# Substitutions in a minibinder against a septum formation family protein

The target was a septum formation family protein from Actinomyces, or possibly one domain of it.

Target sequence: MPWPLGTCLSRTTSVVGGTSVSQVDCSQADWIVFAGGTFDPATTASSASEALTDDPQIKITCTRTYAERYGLDLSTSYSINTLGPSDQEWEAGNRGFACVLGRL

Starting binder: SRYVPFDVYVPFVDDPEEQAARFERAVRRLARREGLRLTPAELERGLAAVRARHARGPVPFIHVRVRLEVLGD

A model of the two together, with the target as the first chain:
Amino acid sequence: MPWPLGTCLSRTTSVVGGTSVSQVDCSQADWIVFAGGTFDPATTASSASEALTDDPQIKITCTRTYAERYGLDLSTSYSINTLGPSDQEWEAGNRGFACVLGRL
Amino acid sequence: SRYVPFDVYVPFVDDPEEQAARFERAVRRLARREGLRLTPAELERGLAAVRARHARGPVPFIHVRVRLEVLGD
């Protein structure tokens, strides 16, 4: 379920929270995709929401370092979050994630 | 209850009380924008983490992971 790099989104859907996201014009966006990857293939988690807490690939990917490498302005407060697959997508084998940054 | 984790980064400022206040404002803004609840327990845990990291000396940003609660129907 990864979004392409540079996609601008409104509202972040947590795998736990269920809030939907929409692609929007970047002047209106709460979040921008700056990185992505695949959950650890050895994961034993039964859902993305369970895996999101401690997944080794997310920990090394959805970081300030990757946001800086992408070229985001990090001079003010910000938050990093991860978008993963739904429970249904996880059961079907989807292991993609996207890293998003939102200014605060 | 269900929670969504966020990594929050706030620029370092010298005054520890102003540092804590800036962190709280950032997390409350995040919670409002996302429609999630900042519980008192998570706020206190976050503030304690901010104070502990701040006491270790200057960094470009104070980084704290917070969990925000998903509201019921």
């Amino acid at each position: 379920m990864p979004w392409p790099l540079g996609t601008c989104l409104s509202r972040t859907t947590s795998v736990v929270g269920g809030t939907s996201v929409s692609q929007v014009d970047c002047s209106q966006a709460d979040w921008i995709v700056f990185a992505g990857g695949t959950f650890d293939p050895a994961t034993t988690a039964s859902s993305a929401s369970e895996a999101l807490t401690d997944d080794p690939q997310i920990k090394i990917t959805c970081t300030r370092t990757y946001a800086e490498r992408y070229g985001l302005d990090l001079s003010t407060s910000y938050s990093i979050n991860t978008l993963g697959p739904s429970d249904q997508e996880w059961e079907a084998g989807n292991r993609g994630f996207a890293c998003v940054l939102g200014r605060l | 209850s269900r929670y969504v984790p966020f990594d929050v980064y706030v620029p370092f400022v010298d005054d520890p009380e102003e540092q804590a206040a800036r962190f709280e404002r950032a997390v409350r803004r995040l919670a409002r924008r996302e429609g999630l609840r900042l519980t008192p327990a998570e706020l206190e845990r976050g503030l304690a983490a901010v104070r502990a990291r701040h006491a270790r000396g200057p960094v470009p940003f104070i980084h704290v992971r917070v969990r925000l609660e998903v509201l019921g129907d």

The site comprised the target strand from Y78 to N81, the preceding loop, and surrounding residues including W31, R64 and L104. All structures and outcomes below were computed predictions, and none was tested experimentally.

## Round 1: R to K at position 65

Substituting R to K at position 65 gave no appreciable predicted change from the running best, then the starting binder. On the binder's second strand, R65 had hydrogen-bonded to the backbone of target T53. Lysine held no lasting contact, suggesting that this bond was dispensable.

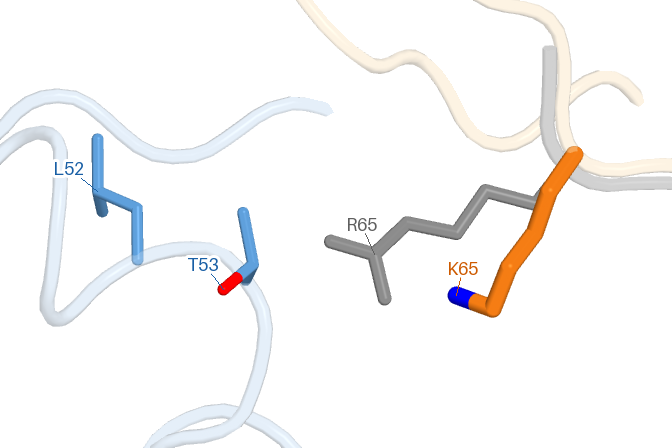
R to K at position 65 near target L52 and T53, with the old side chain gray, the new one orange and target residues blue. Dashes in these pictures mark polar contacts in a single prediction; only those that persist from model to model count as bonds in the text.

## Round 2: R to P at position 65

With R to P at position 65 in place, the binder was predicted to underperform the running best. The bond to target T53 disappeared, as did binder Y9's packing against target R64. Since lysine had lost the same bond harmlessly, proline probably disturbed the strand itself.

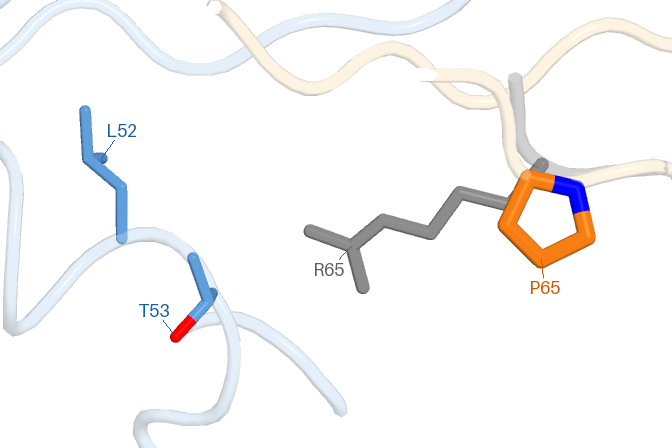
R to P at position 65 near target L52 and T53.

## Round 3: Y to M at position 3, L to W at position 30

When Y to M at position 3 and L to W at position 30 were introduced, the computed verdict was severe impairment. Binder Y3 had lacked stable contacts, whereas L30, on the first helix, had rested against target W31, S79 and L104. The variant could not be placed reliably, so crowding by tryptophan remained a conjecture.

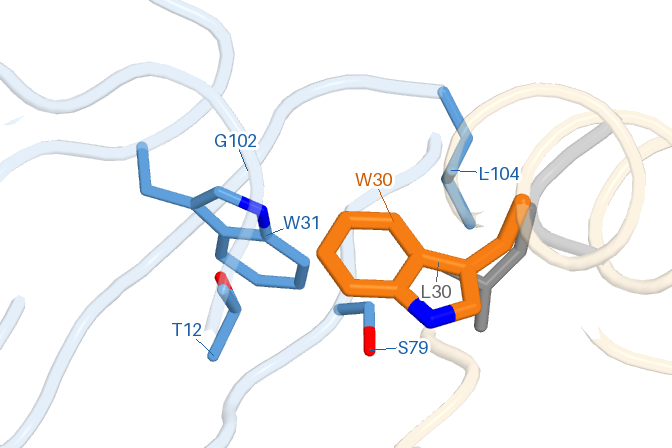
L to W at position 30, overlaid on the earlier pose, near target W31, S79 and L104.

## Round 4: D to W at position 7, Y to W at position 9

The variant with D to W at position 7 and Y to W at position 9 was predicted to bind far less strongly than the running best. The original first-strand residues had paired backbone to backbone with target I80 and Y78, respectively. No reliable binding mode emerged; the bulky rings may have obstructed this pairing.

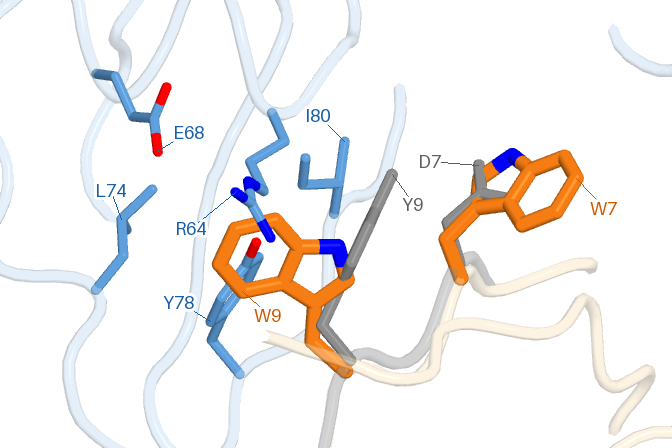
D to W at position 7 and Y to W at position 9, overlaid on the earlier pose, near target R64, Y78 and I80.

## Round 5: E to D at position 34

The binder was changed by E to D at position 34, and predicted impairment followed. The shorter helix residue retained its contacts with target W31 but lost a hydrogen bond to the backbone of target T12. Reduced reach perhaps outweighed relief from the like charge of target D30.

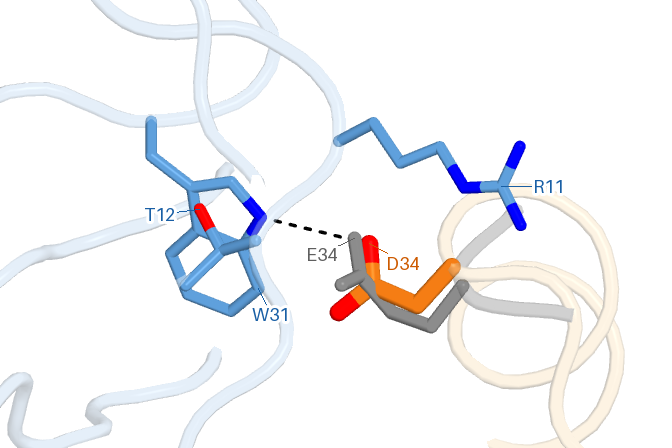
E to D at position 34 near target R11, T12 and W31.

## Round 6: R to M at position 2, F to N at position 6

Together, R to M at position 2 and F to N at position 6 sharply lowered predicted affinity. On the first strand, methionine gave up arginine's packing against target V16. Asparagine hydrogen-bonded to target N81, where phenylalanine had lain against both N81 and W31. Losing the ring plausibly contributed, although neither substitution was isolated.

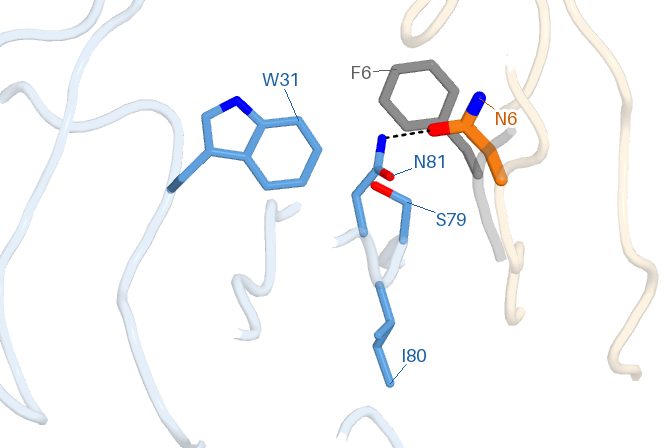
F to N at position 6 near target W31 and N81.

## Round 7: E to Q at position 34, L to F at position 68

Combining E to Q at position 34 with L to F at position 68 gave essentially no predicted change. Glutamine, uncharged but as long as glutamate, preserved the hydrogen bonds to target T12 and W31. Neither residue at binder position 68 engaged the target consistently.

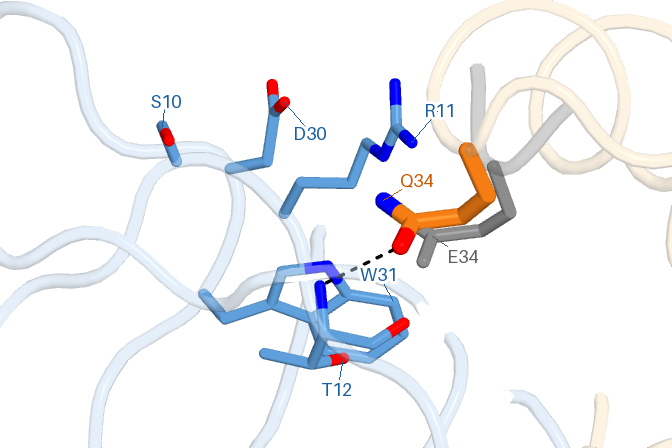
E to Q at position 34 near target R11, T12, D30 and W31.

## Round 8: E to Q at position 34, P to D at position 60

With E to Q at position 34 and P to D at position 60, the binder was predicted to match the running best. This time glutamine kept only its packing against target W31, so the lost T12 bond alone seemed insufficient to explain round 5. Binder loop position 60 only grazed target R64, before and after.

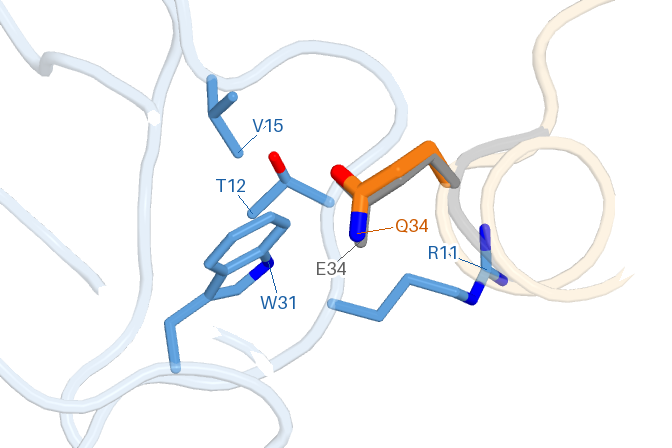
E to Q at position 34 near target R11, T12, V15 and W31.

## Round 9: G to R at position 35

When G to R at position 35 was introduced, the computed verdict was improvement. The loop glycine had only brushed target R11, whereas arginine lay against target T13. Binder E34 gained a salt bridge to target R11, and these additions apparently outweighed binder R29's lost hydrogen bond to target L104. The substitution was carried forward.

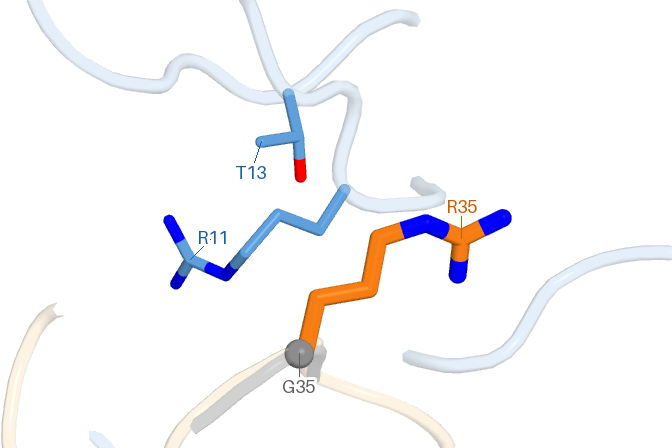
G to R at position 35 near target R11 and T13.

## Round 10: P to E at position 60

The variant with P to E at position 60 was predicted to bind about as strongly as the running best. Glutamate formed a salt bridge with target R64 where proline had no persistent contact. Meanwhile, binder E34 traded its bridge to target R11 for contacts with T12, possibly offsetting any gain.

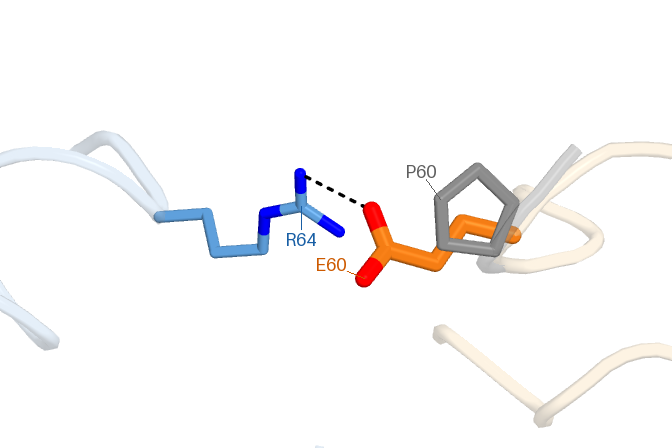
P to E at position 60 near target R64.

## Round 11: V to I at position 4, F to Q at position 61

The binder was changed by V to I at position 4 and F to Q at position 61, and predicted enhancement followed. On the second strand, phenylalanine had leaned on target R64, S75 and Y78. Glutamine hydrogen-bonded to target Y78 and the backbones of L74 and T76, suggesting that this patch suited a polar group.

Isoleucine made only marginal contact, but nearby binder R2 gained a salt bridge to target D87, and binder P5 settled against target L52. Both substitutions were kept, their contributions unresolved.

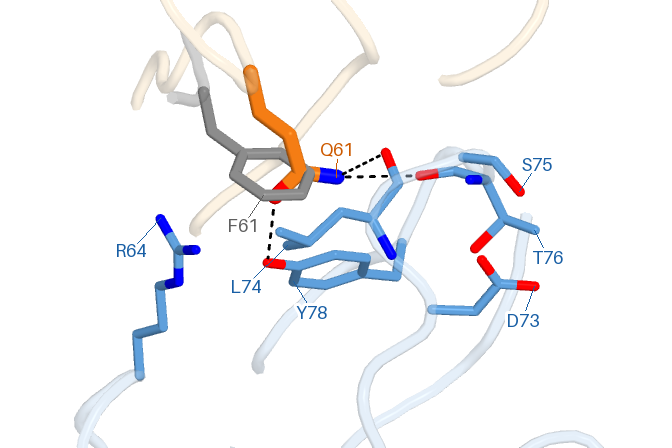
F to Q at position 61 near target L74, T76 and Y78.

## Round 12: F to V at position 6

Substituting F to V at position 6 lowered predicted affinity. Valine still met target N81 but no longer reached W31. Consistent with round 6, spanning both residues appeared to require a larger side chain.

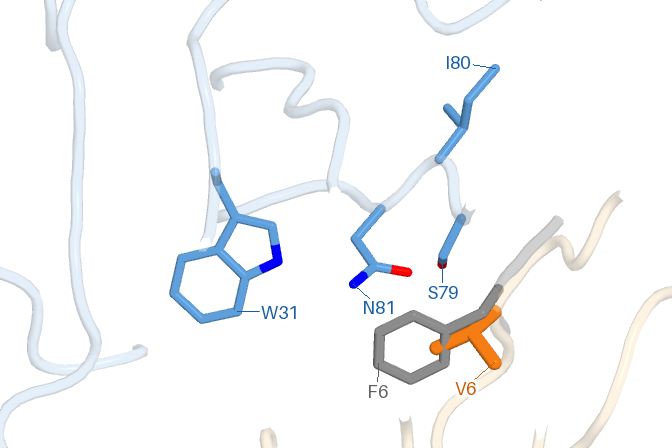
F to V at position 6 near target W31 and N81.

## Round 13: R to K at position 29, Q to E at position 61

Pairing R to K at position 29 with Q to E at position 61 gave a predicted improvement on the running best. On the helix, lysine rested against target L104 as arginine had. Glutamate relinquished the bonds to target L74 and T76, retained Y78 and formed a salt bridge with R64. That charge pairing was a plausible but unisolated cause, and both substitutions were kept.

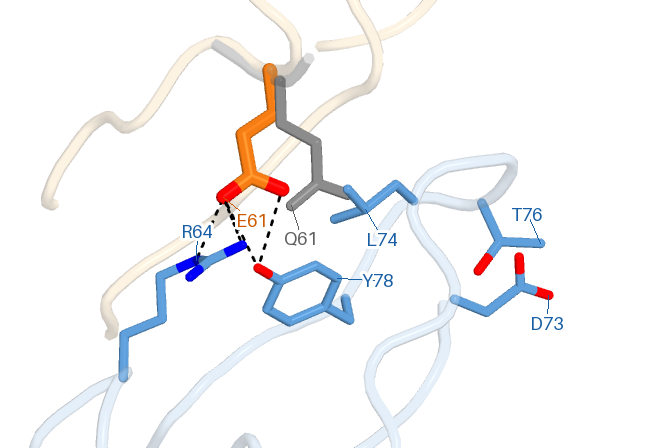
Q to E at position 61 near target R64 and Y78.

## Round 14: K to R at position 29, L to A at position 30

With K to R at position 29 and L to A at position 30, the binder was predicted to underperform the running best. Both positions still contacted target L104, but alanine fell short of target W31 and S79. The lost packing probably mattered, although the reversion at position 29 may also have contributed.

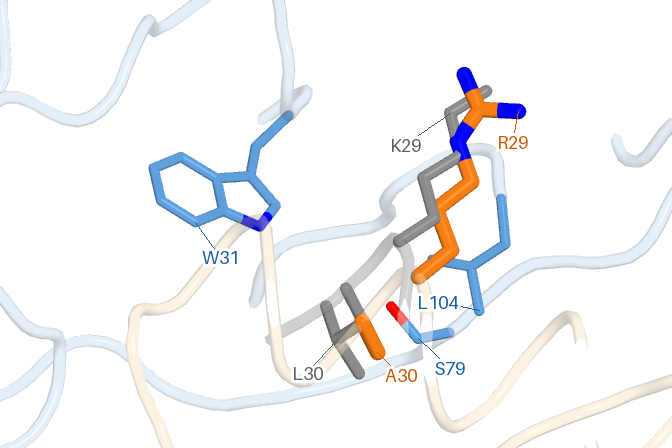
K to R at position 29 and L to A at position 30 near target W31, S79 and L104.

## Round 15: P to A at position 11

When P to A at position 11 was introduced, the computed verdict was impairment. The first-strand proline had fitted against target S75, T76 and S77, whereas alanine merely skimmed that loop. The ring likely supplied both contact surface and rigidity.

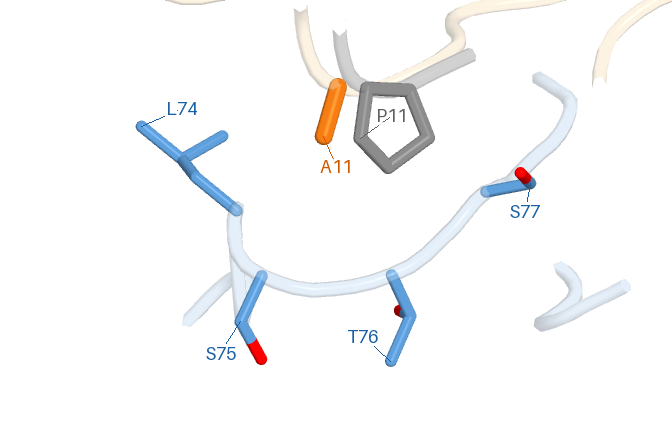
P to A at position 11 near target S75, T76 and S77.

## Round 16: E to F at position 61, R to P at position 65

The variant with E to F at position 61 and R to P at position 65 was predicted to bind far less strongly than the running best. Phenylalanine replaced the salt bridge to target R64 with packing, and proline abolished hydrogen bonds to the backbones of target L52 and T53. Binder R2 and I4 also lost contacts, suggesting a wider disturbance.

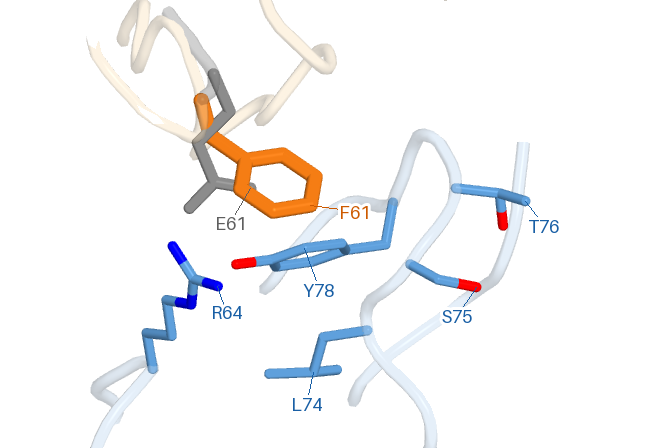
E to F at position 61 near target R64, L74, S75 and Y78.

## Round 17: V to L at position 8, Y to R at position 9

The binder was changed by V to L at position 8 and Y to R at position 9, and severe predicted impairment followed. Position 8 remained peripheral. Arginine preserved backbone pairing with target Y78 but lost tyrosine's packing against target R64 and I80, while binder R2 and I4 again lost contacts. Repulsion from R64 was plausible, though leucine's role could not be excluded.

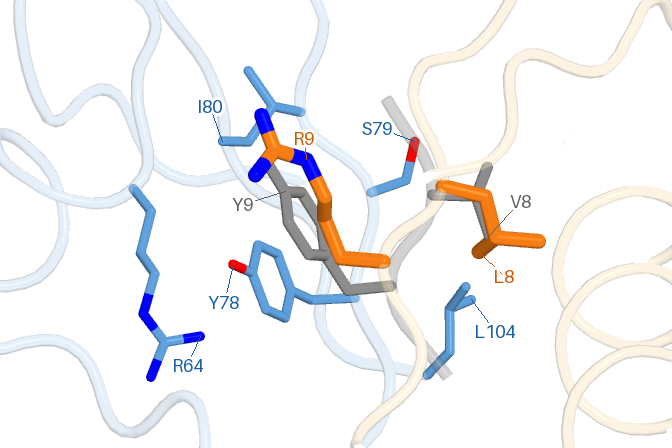
V to L at position 8 and Y to R at position 9 near target R64, Y78 and I80.

## The resulting design

The overall best arose in round 13 and was predicted to bind far better than the start. It carried V to I at position 4, R to K at position 29, G to R at position 35 and F to E at position 61.

Final binder: SRYIPFDVYVPFVDDPEEQAARFERAVRKLARRERLRLTPAELERGLAAVRARHARGPVPEIHVRVRLEVLGD

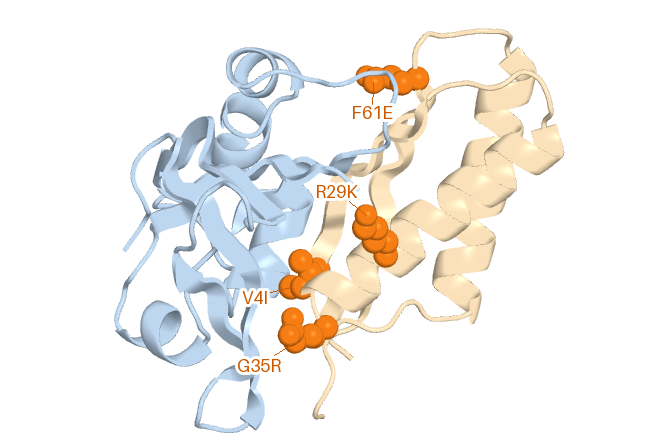
The final complex, with the target pale blue, the binder pale orange and side chains differing from the start as orange spheres.

The predictions favored a binder strand paired through positions 7 and 9 with target I80 and Y78, with tyrosine at 9 and proline at 11 for packing. Around target W31, they favored phenylalanine at binder position 6, leucine at 30 and a polar side chain of glutamate's length at 34, followed by arginine at 35. At position 61, the preferred designs placed a polar residue against target Y78, with glutamate also pairing with target R64.

The predictions disfavored smaller side chains at binder positions 6, 11 and 34, and proline at 65. Evidence from paired substitutions only also argued against alanine or tryptophan at 30, tryptophans at 7 and 9, and arginine at 9.